# An antibody Fv against a Xanthomonadaceae Nif11-like leader peptide domain-containing protein

Target sequence: MTQFNIRLDQRLDDLATFERRLQAQDPAALADTDASDILRVSTSLGEDEIAASLRMAGHTGETVQIERQASTCCGGCGG

Starting design, numbered sequentially along each chain: VH: QVQLVQSGAEVKKPGASVKVSCKAFGYTFTSHKMHWVRQAPGQGLEWVGWILLNNGVTNYAQKFQGRVTMTRDTSISTAYMELSRLRSDDTAVYYCARLDLDLFAFDIWGQGTMVTVSS VL: DIQMTQSPSSVSASVGDRVTIACRASESIDDDLNWYQQRPGKAPQLLIYAASTLQSGVPSRFSGSGSGTDFTLTINSLQPEDFATYYCQQVYRNPWTFGGGTKLEIK

A model of the two together, with the target as the first chain:
Amino acid sequence: MTQFNIRLDQRLDDLATFERRLQAQDPAALADTDASDILRVSTSLGEDEIAASLRMAGHTGETVQIERQASTCCGGCGG
Amino acid sequence: QVQLVQSGAEVKKPGASVKVSCKAFGYTFTSHKMHWVRQAPGQGLEWVGWILLNNGVTNYAQKFQGRVTMTRDTSISTAYMELSRLRSDDTAVYYCARLDLDLFAFDIWGQGTMVTVSS
Amino acid sequence: DIQMTQSPSSVSASVGDRVTIACRASESIDDDLNWYQQRPGKAPQLLIYAASTLQSGVPSRFSGSGSGTDFTLTINSLQPEDFATYYCQQVYRNPWTFGGGTKLEIK
Repeated sequence: MTQFNIRLDQRLDDLATFERRLQAQDPAALADTDASDILRVSTSLGEDEIAASLRMAGHTGETVQIERQASTCCGGCGG
Repeated sequence: QVQLVQSGAEVKKPGASVKVSCKAFGYTFTSHKMHWVRQAPGQGLEWVGWILLNNGVTNYAQKFQGRVTMTRDTSISTAYMELSRLRSDDTAVYYCARLDLDLFAFDIWGQGTMVTVSS
Repeated sequence: DIQMTQSPSSVSASVGDRVTIACRASESIDDDLNWYQQRPGKAPQLLIYAASTLQSGVPSRFSGSGSGTDFTLTINSLQPEDFATYYCQQVYRNPWTFGGGTKLEIK
């Protein structure tokens, strides 16, 4: 599992549908929004899969910033 | 053009293993998932599992867990599926299929590899 | 697991006919439904994704409709190359599952 923080221009309209679409590929995937409106994703999927799921939700290209989070044990996150 | 080319037909005895290859042409190999689907003679399609080609993460159908191993070699744009402890009901055509992430569908399929398991 | 039930299991038709094939999901899958065509001895080919969107290069005589649990594939004015087996597939929830297939035969 890898953690991603995602910045979007606009709020995700339907977080539950976005999470379900990730879970259609990775059943253990989780998505939530923190207090700062950062979209957080935990998944075994890669950035390309996350970006495609965001495109399906209407979030494309330059307005999407996907940041893989470093592990406290100095790596080991895929990607 | 874009295509997937699989290794040739195999004839195996029960208890053996088989390793099928699937080589990708005409697109960026590591930007997609590869799925494996099989079809027994005269039967429908059965999902075997997938591999994420950029990092090697796999997900297998429960039925195949412990007998199937999916790998890839990104330097030659090739995915592999190995099935061990073969039995006669593993006789099938094995397909690799590319998942197109925007369509959410298998848009490109390999030609299939017939694996026959007989004594 | 989501079960996909296709009907009929086979259908006989003539060139020029209109044929409708049904696919039913055991629970709502929104529009996360794909259709594939498999000609004898060939790999499946994508026809339709998202229930109703034609894949590039697919002739306009093919159409898909439905949402939720009930879906149809319609072929207008059958051509000789359309005699094949057709499969639906849900991509709503892991594991992804296929229908049992509908074999379209020449009358």

All structures and outcomes here are in silico predictions from a model of the interface, not measurements.

## The heavy-chain loops and CDR-L3

How does the starting design respond to VH S31->N with VH F104->P?

It ranks far worse, so both mutations are dropped. VH S31 only grazes target D48, whereas VH F104 rests against target A24 and Q25. The variant has no reliable pose, but proline would remove the aromatic surface and could distort CDR-H3.

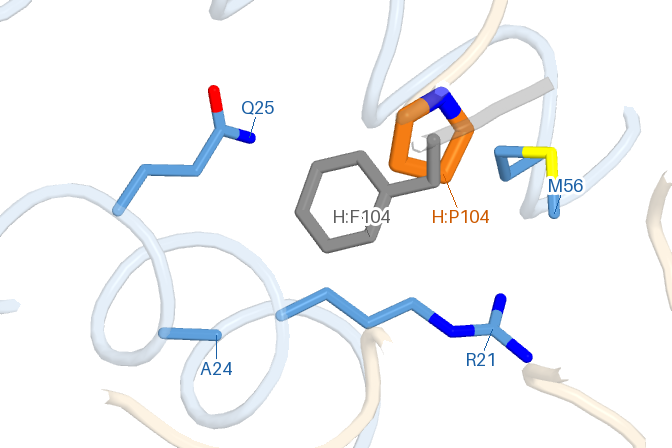
VH F104->P near target R21, A24 and Q25, with the old side chain gray, the new one orange and target residues blue. The close-ups each come from a single predicted structure, whose polar contacts are dashed; only those that persist from model to model count as bonds in the text.

What follows from VH N55->Q with VL Y92->F?

Predicted binding is about the same, and the starting design stays. VH 55 shifts its faint contact from target S44 to G46. VL F92 keeps tyrosine's packing and backbone hydrogen bond with target R20, suggesting the hydroxyl is dispensable.

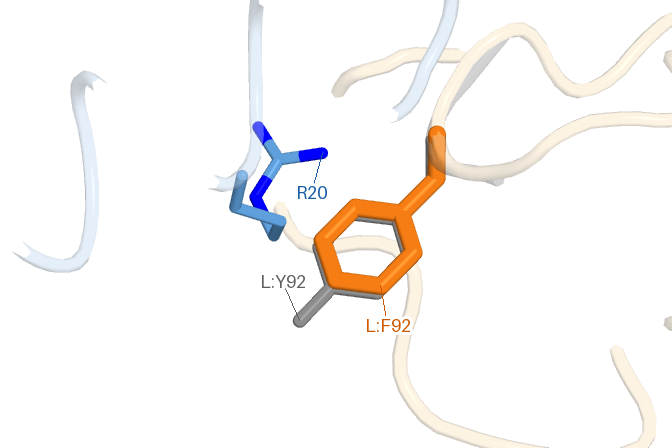
VL Y92->F beside target R20.

What about VH N55->R with VH V57->A?

This variant ranks better and becomes the current lead. Where asparagine brushes target S44, the longer arginine forms a salt bridge with target E47 and lies against target R68, despite their like charges. VH 57 still skims target S44, while VH W50 gains packing and a backbone hydrogen bond with target Q25. Either mutation could be helping CDR-H2 settle.

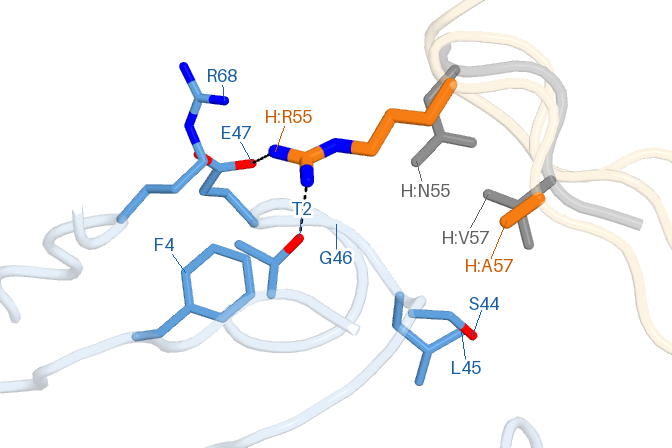
VH N55->R and VH V57->A near target S44, E47 and R68.

How do VH S31->K, VH D102->G and VL N94->S fare together?

Predicted binding is weaker, and none is kept. VH K31 turns a marginal contact with target D48 into a salt bridge, and VL S94 still meets target P27. Glycine, however, loses the bridge from VH D102 to target R55, which may matter more than the new one.

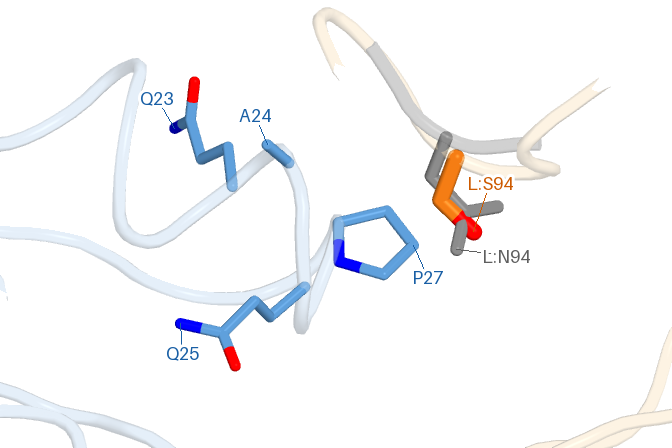
VL N94->S near target Q25 and P27.

## Around target R20 and Q25

Where does a variant with VH F104->V, VL Y92->E and VL R93->K rank?

It ranks far worse and is set aside. With no dependable pose, only the old contacts offer clues. The mutations remove aromatic rings from target A24 and Q25 (VH F104) and target R20 (VL Y92), a likelier cost than altering the peripheral VL R93.

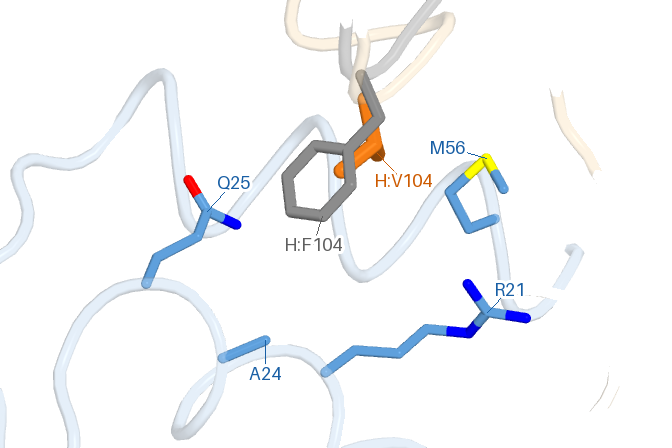
VH F104->V near target R21, A24 and Q25.

What happens with VL D30->E and VL R93->K?

The ranking is essentially unchanged, as is the current lead. The longer glutamate converts a glancing contact with target R20 into a salt bridge, while VL 93 still just brushes target A24. An extra ion pair need not help, perhaps because VL D32 already engages that arginine.

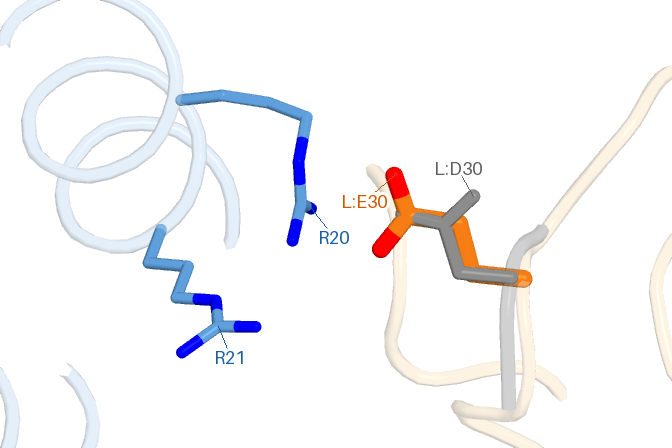
VL D30->E near target R20 and R21.

What is the effect of VH S31->K, VH W50->T and VL N94->F?

The variant is predicted to bind far more weakly and is discarded. It cannot be placed with confidence. Threonine is probably too small to replace VH W50, which covers target Q25 and L45 and hydrogen-bonds to the Q25 backbone. The bulky VL F94 might also crowd target P27.

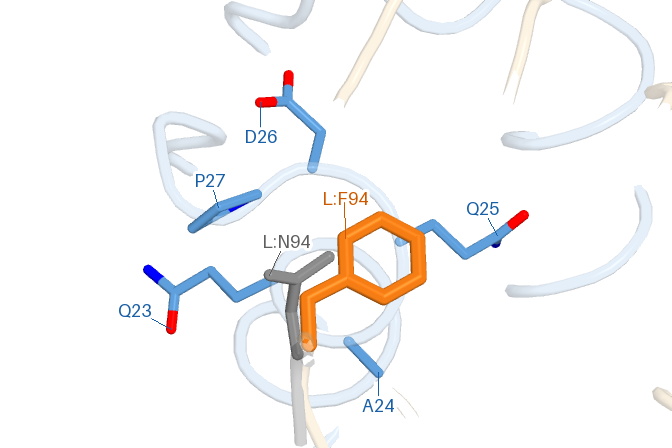
VL N94->F, laid onto the current lead's pose, near target Q25 and P27.

How does VH W50->A with VH R55->Q compare?

It ranks worse, so the current lead stands. Alanine gives up tryptophan's hold on target Q25 and L45. Glutamine loses the target E47 bridge and R68 packing, merely skimming target S44 to G46. VH K33 also moves its hydrogen bond to the backbone of target Q25. Either CDR-H2 loss could explain the decline.

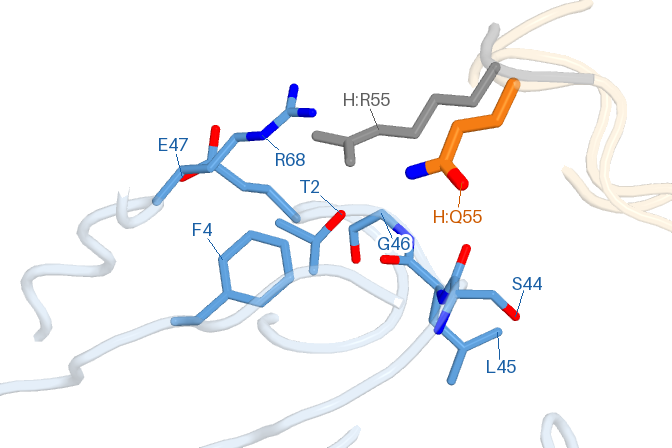
VH R55->Q near target S44, L45, G46, E47 and R68.

What do VH A57->L and VL Y92->E do?

Predicted binding is far weaker, and neither is retained. No trustworthy pose emerges. Leucine adds bulk near target S44, and glutamate removes the ring lying against target R20. Both variants with VL E92 fare badly, hinting that opposite charge cannot replace aromatic packing, though neither isolates it.

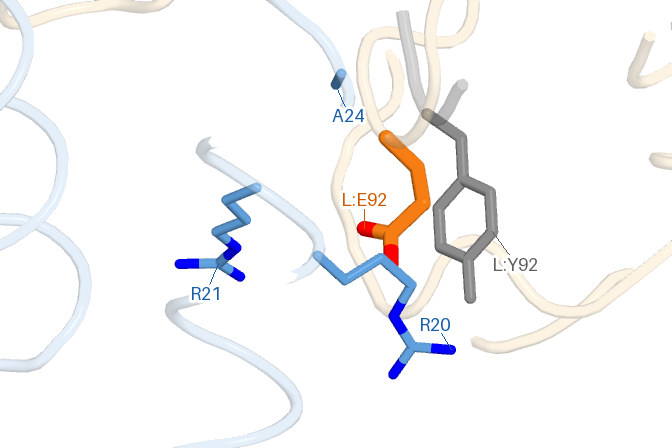
VL Y92->E near target R20, R21 and A24.

## Charged residues in CDR-H3, CDR-L1 and CDR-H1

What results from VH D102->E, VL D30->E and VL D32->K?

The variant ranks far worse and is rejected, with no reliable pose to inspect. Lysine puts a positive charge where VL D32 pairs with target R20, so repulsion is plausible. VH E102 keeps its charge, but its extra length might upset the bridge to target R55.

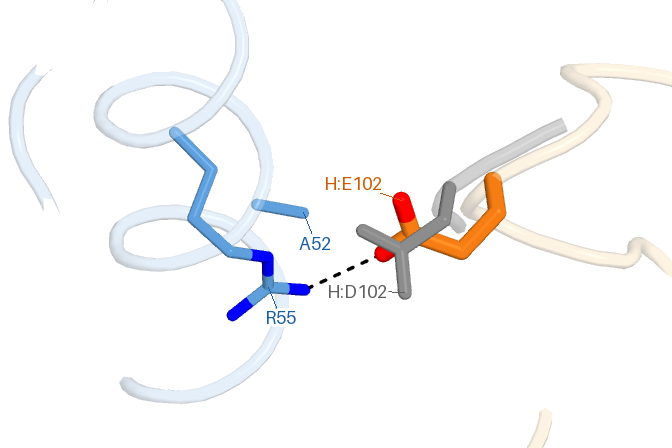
VH D102->E near target A52 and R55.

And from VH K33->S, VL D30->E and VL Y92->F?

Predicted binding is far stronger, and all three pass into the current lead. Serine loses lysine's hydrogen bond to target Q25, VL E30 only grazes target R20, and VL F92 preserves tyrosine's contacts.

The gains lie elsewhere. VL N94 hydrogen-bonds to the target Q25 backbone, VL W96 settles against target A24, and VH R55 trades its target E47 bridge for a hydrogen bond to the target L45 backbone. Since both VL mutations appear in earlier neutral variants, the smaller VH 33 may be allowing a closer fit, but it is never tested alone.

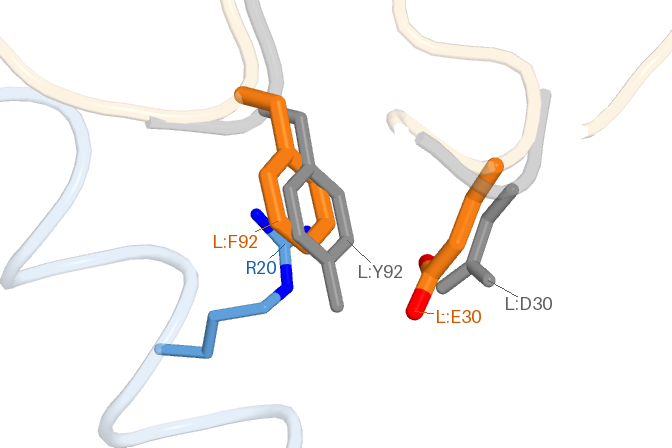
VL Y92->F and VL D30->E beside target R20.

## CDR-H2 and the CDR3 loops

How does the design take VH R55->E, VH L101->H and VL N94->M?

It is predicted to bind far more weakly, and the current lead holds. VH E55 loses hydrogen bonds to target T2 and L45 and sits near the like-charged target E49. VH H101 gives up packing with target D48, and VL M94 loses the bond to the target Q25 backbone. New hydrogen bonds from VH H101 and VH S33 to target Q25 apparently cannot compensate.

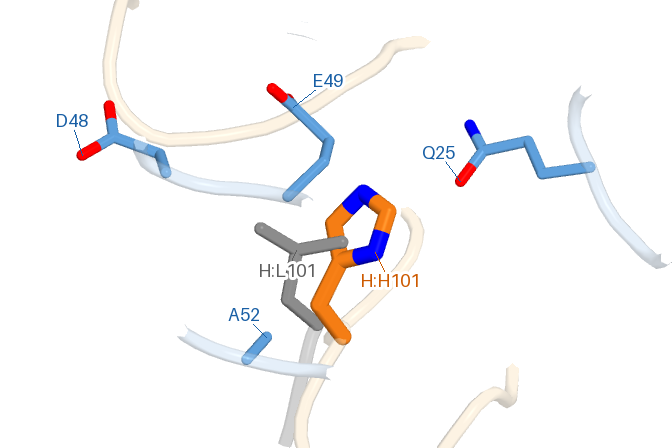
VH L101->H near target Q25, D48, E49 and A52.

Where do VH L53->A and VL R93->K leave the ranking?

It stays about level, and neither is adopted. VH 53 has no lasting target contact before or after, and VL 93 remains at the fringe of target A24, which probably explains the tolerance.

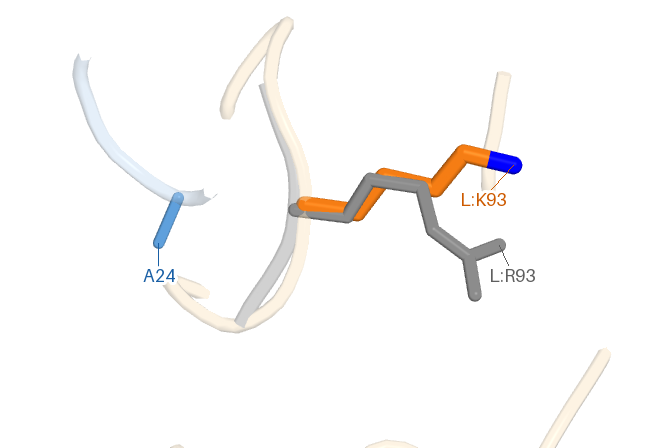
VL R93->K beside target A24.

What comes of VH L52->T, VH N59->G and VL N94->M?

This variant ranks far worse and is not kept. Threonine loosens the packing of VH 52 against target L45, and glycine loses light contacts with target Q25 to P27. VL M94 touches target Q25 but lacks asparagine's hydrogen bond and its packing with target P27. VH W50, VH R55 and VL F92 also lose hydrogen bonds, suggesting a wider shift.

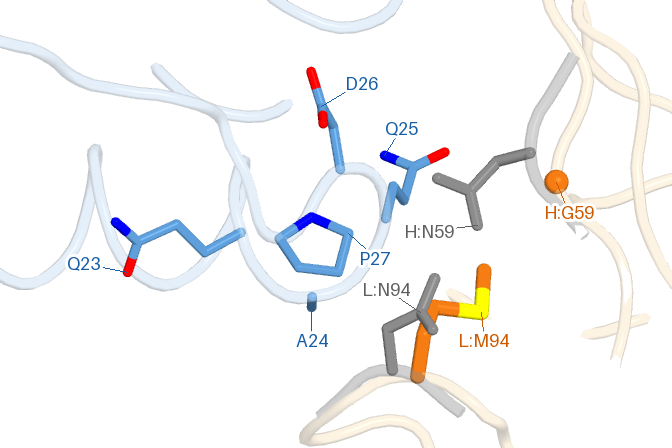
VL N94->M and VH N59->G near target Q25, D26 and P27.

How does VH F104->M with VL R93->G perform?

Predicted binding is weaker, so both are dropped. Phenylalanine spans target R21, A24 and Q25, whereas methionine retains only Q25. VL 93 still grazes target A24, but VL D32 loses its bridge to target R21 and VL W96 its packing with target A24. The missing ring or a more flexible CDR-L3 could be responsible.

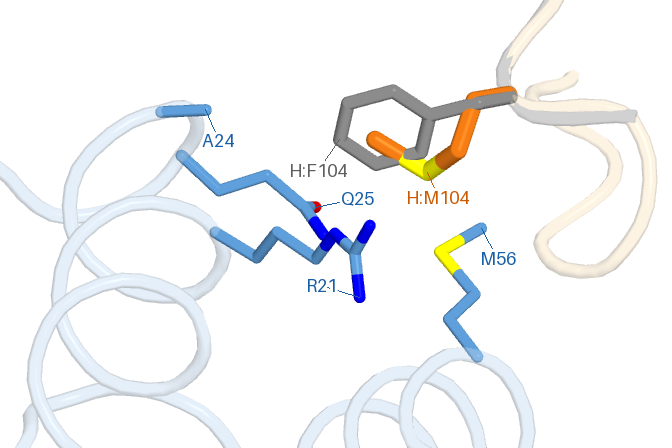
VH F104->M near target R21, A24 and Q25.

## The whole interface

The best design carries VH K33->S, VH N55->R, VH V57->A, VL D30->E and VL Y92->F. It ranks far better than the start, with a confidently predicted interface.

Final design: VH: QVQLVQSGAEVKKPGASVKVSCKAFGYTFTSHSMHWVRQAPGQGLEWVGWILLNRGATNYAQKFQGRVTMTRDTSISTAYMELSRLRSDDTAVYYCARLDLDLFAFDIWGQGTMVTVSS VL: DIQMTQSPSSVSASVGDRVTIACRASESIEDDLNWYQQRPGKAPQLLIYAASTLQSGVPSRFSGSGSGTDFTLTINSLQPEDFATYYCQQVFRNPWTFGGGTKLEIK

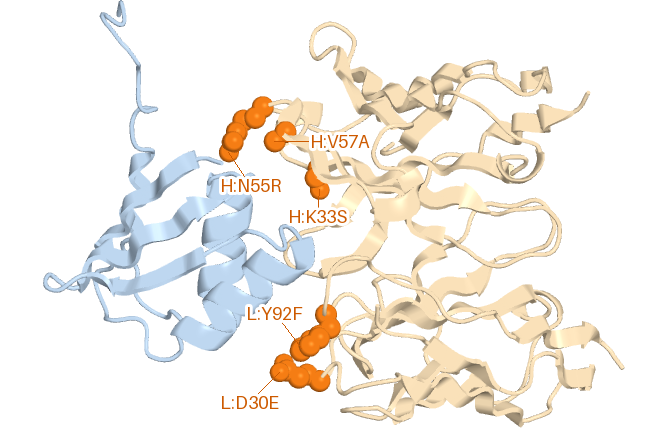
The final complex, with the target pale blue, the binder pale orange and side chains that differ from the start as orange spheres.

The predictions favor aromatic side chains at VH 50, VH 104 and VL 96 around target A24 and Q25, and at VL 92 against target R20. They favor aspartate at VL 32 for target R20 and R21, and at VH 102 for target R55. Arginine at VH 55 and asparagine at VL 94 supply hydrogen bonds to the target backbone, while leucines at VH 52 and VH 101 cover target L45 and the helix from D48 to A52. A small residue at VH 33 may help these fit together.

Although mutations are only tested in combination, the predictions argue against removing those rings, reversing the charge at VL 32 or VH 55, or putting a large hydrophobic residue at VL 94. Extra salt bridges at the rim bring no evident predicted gain.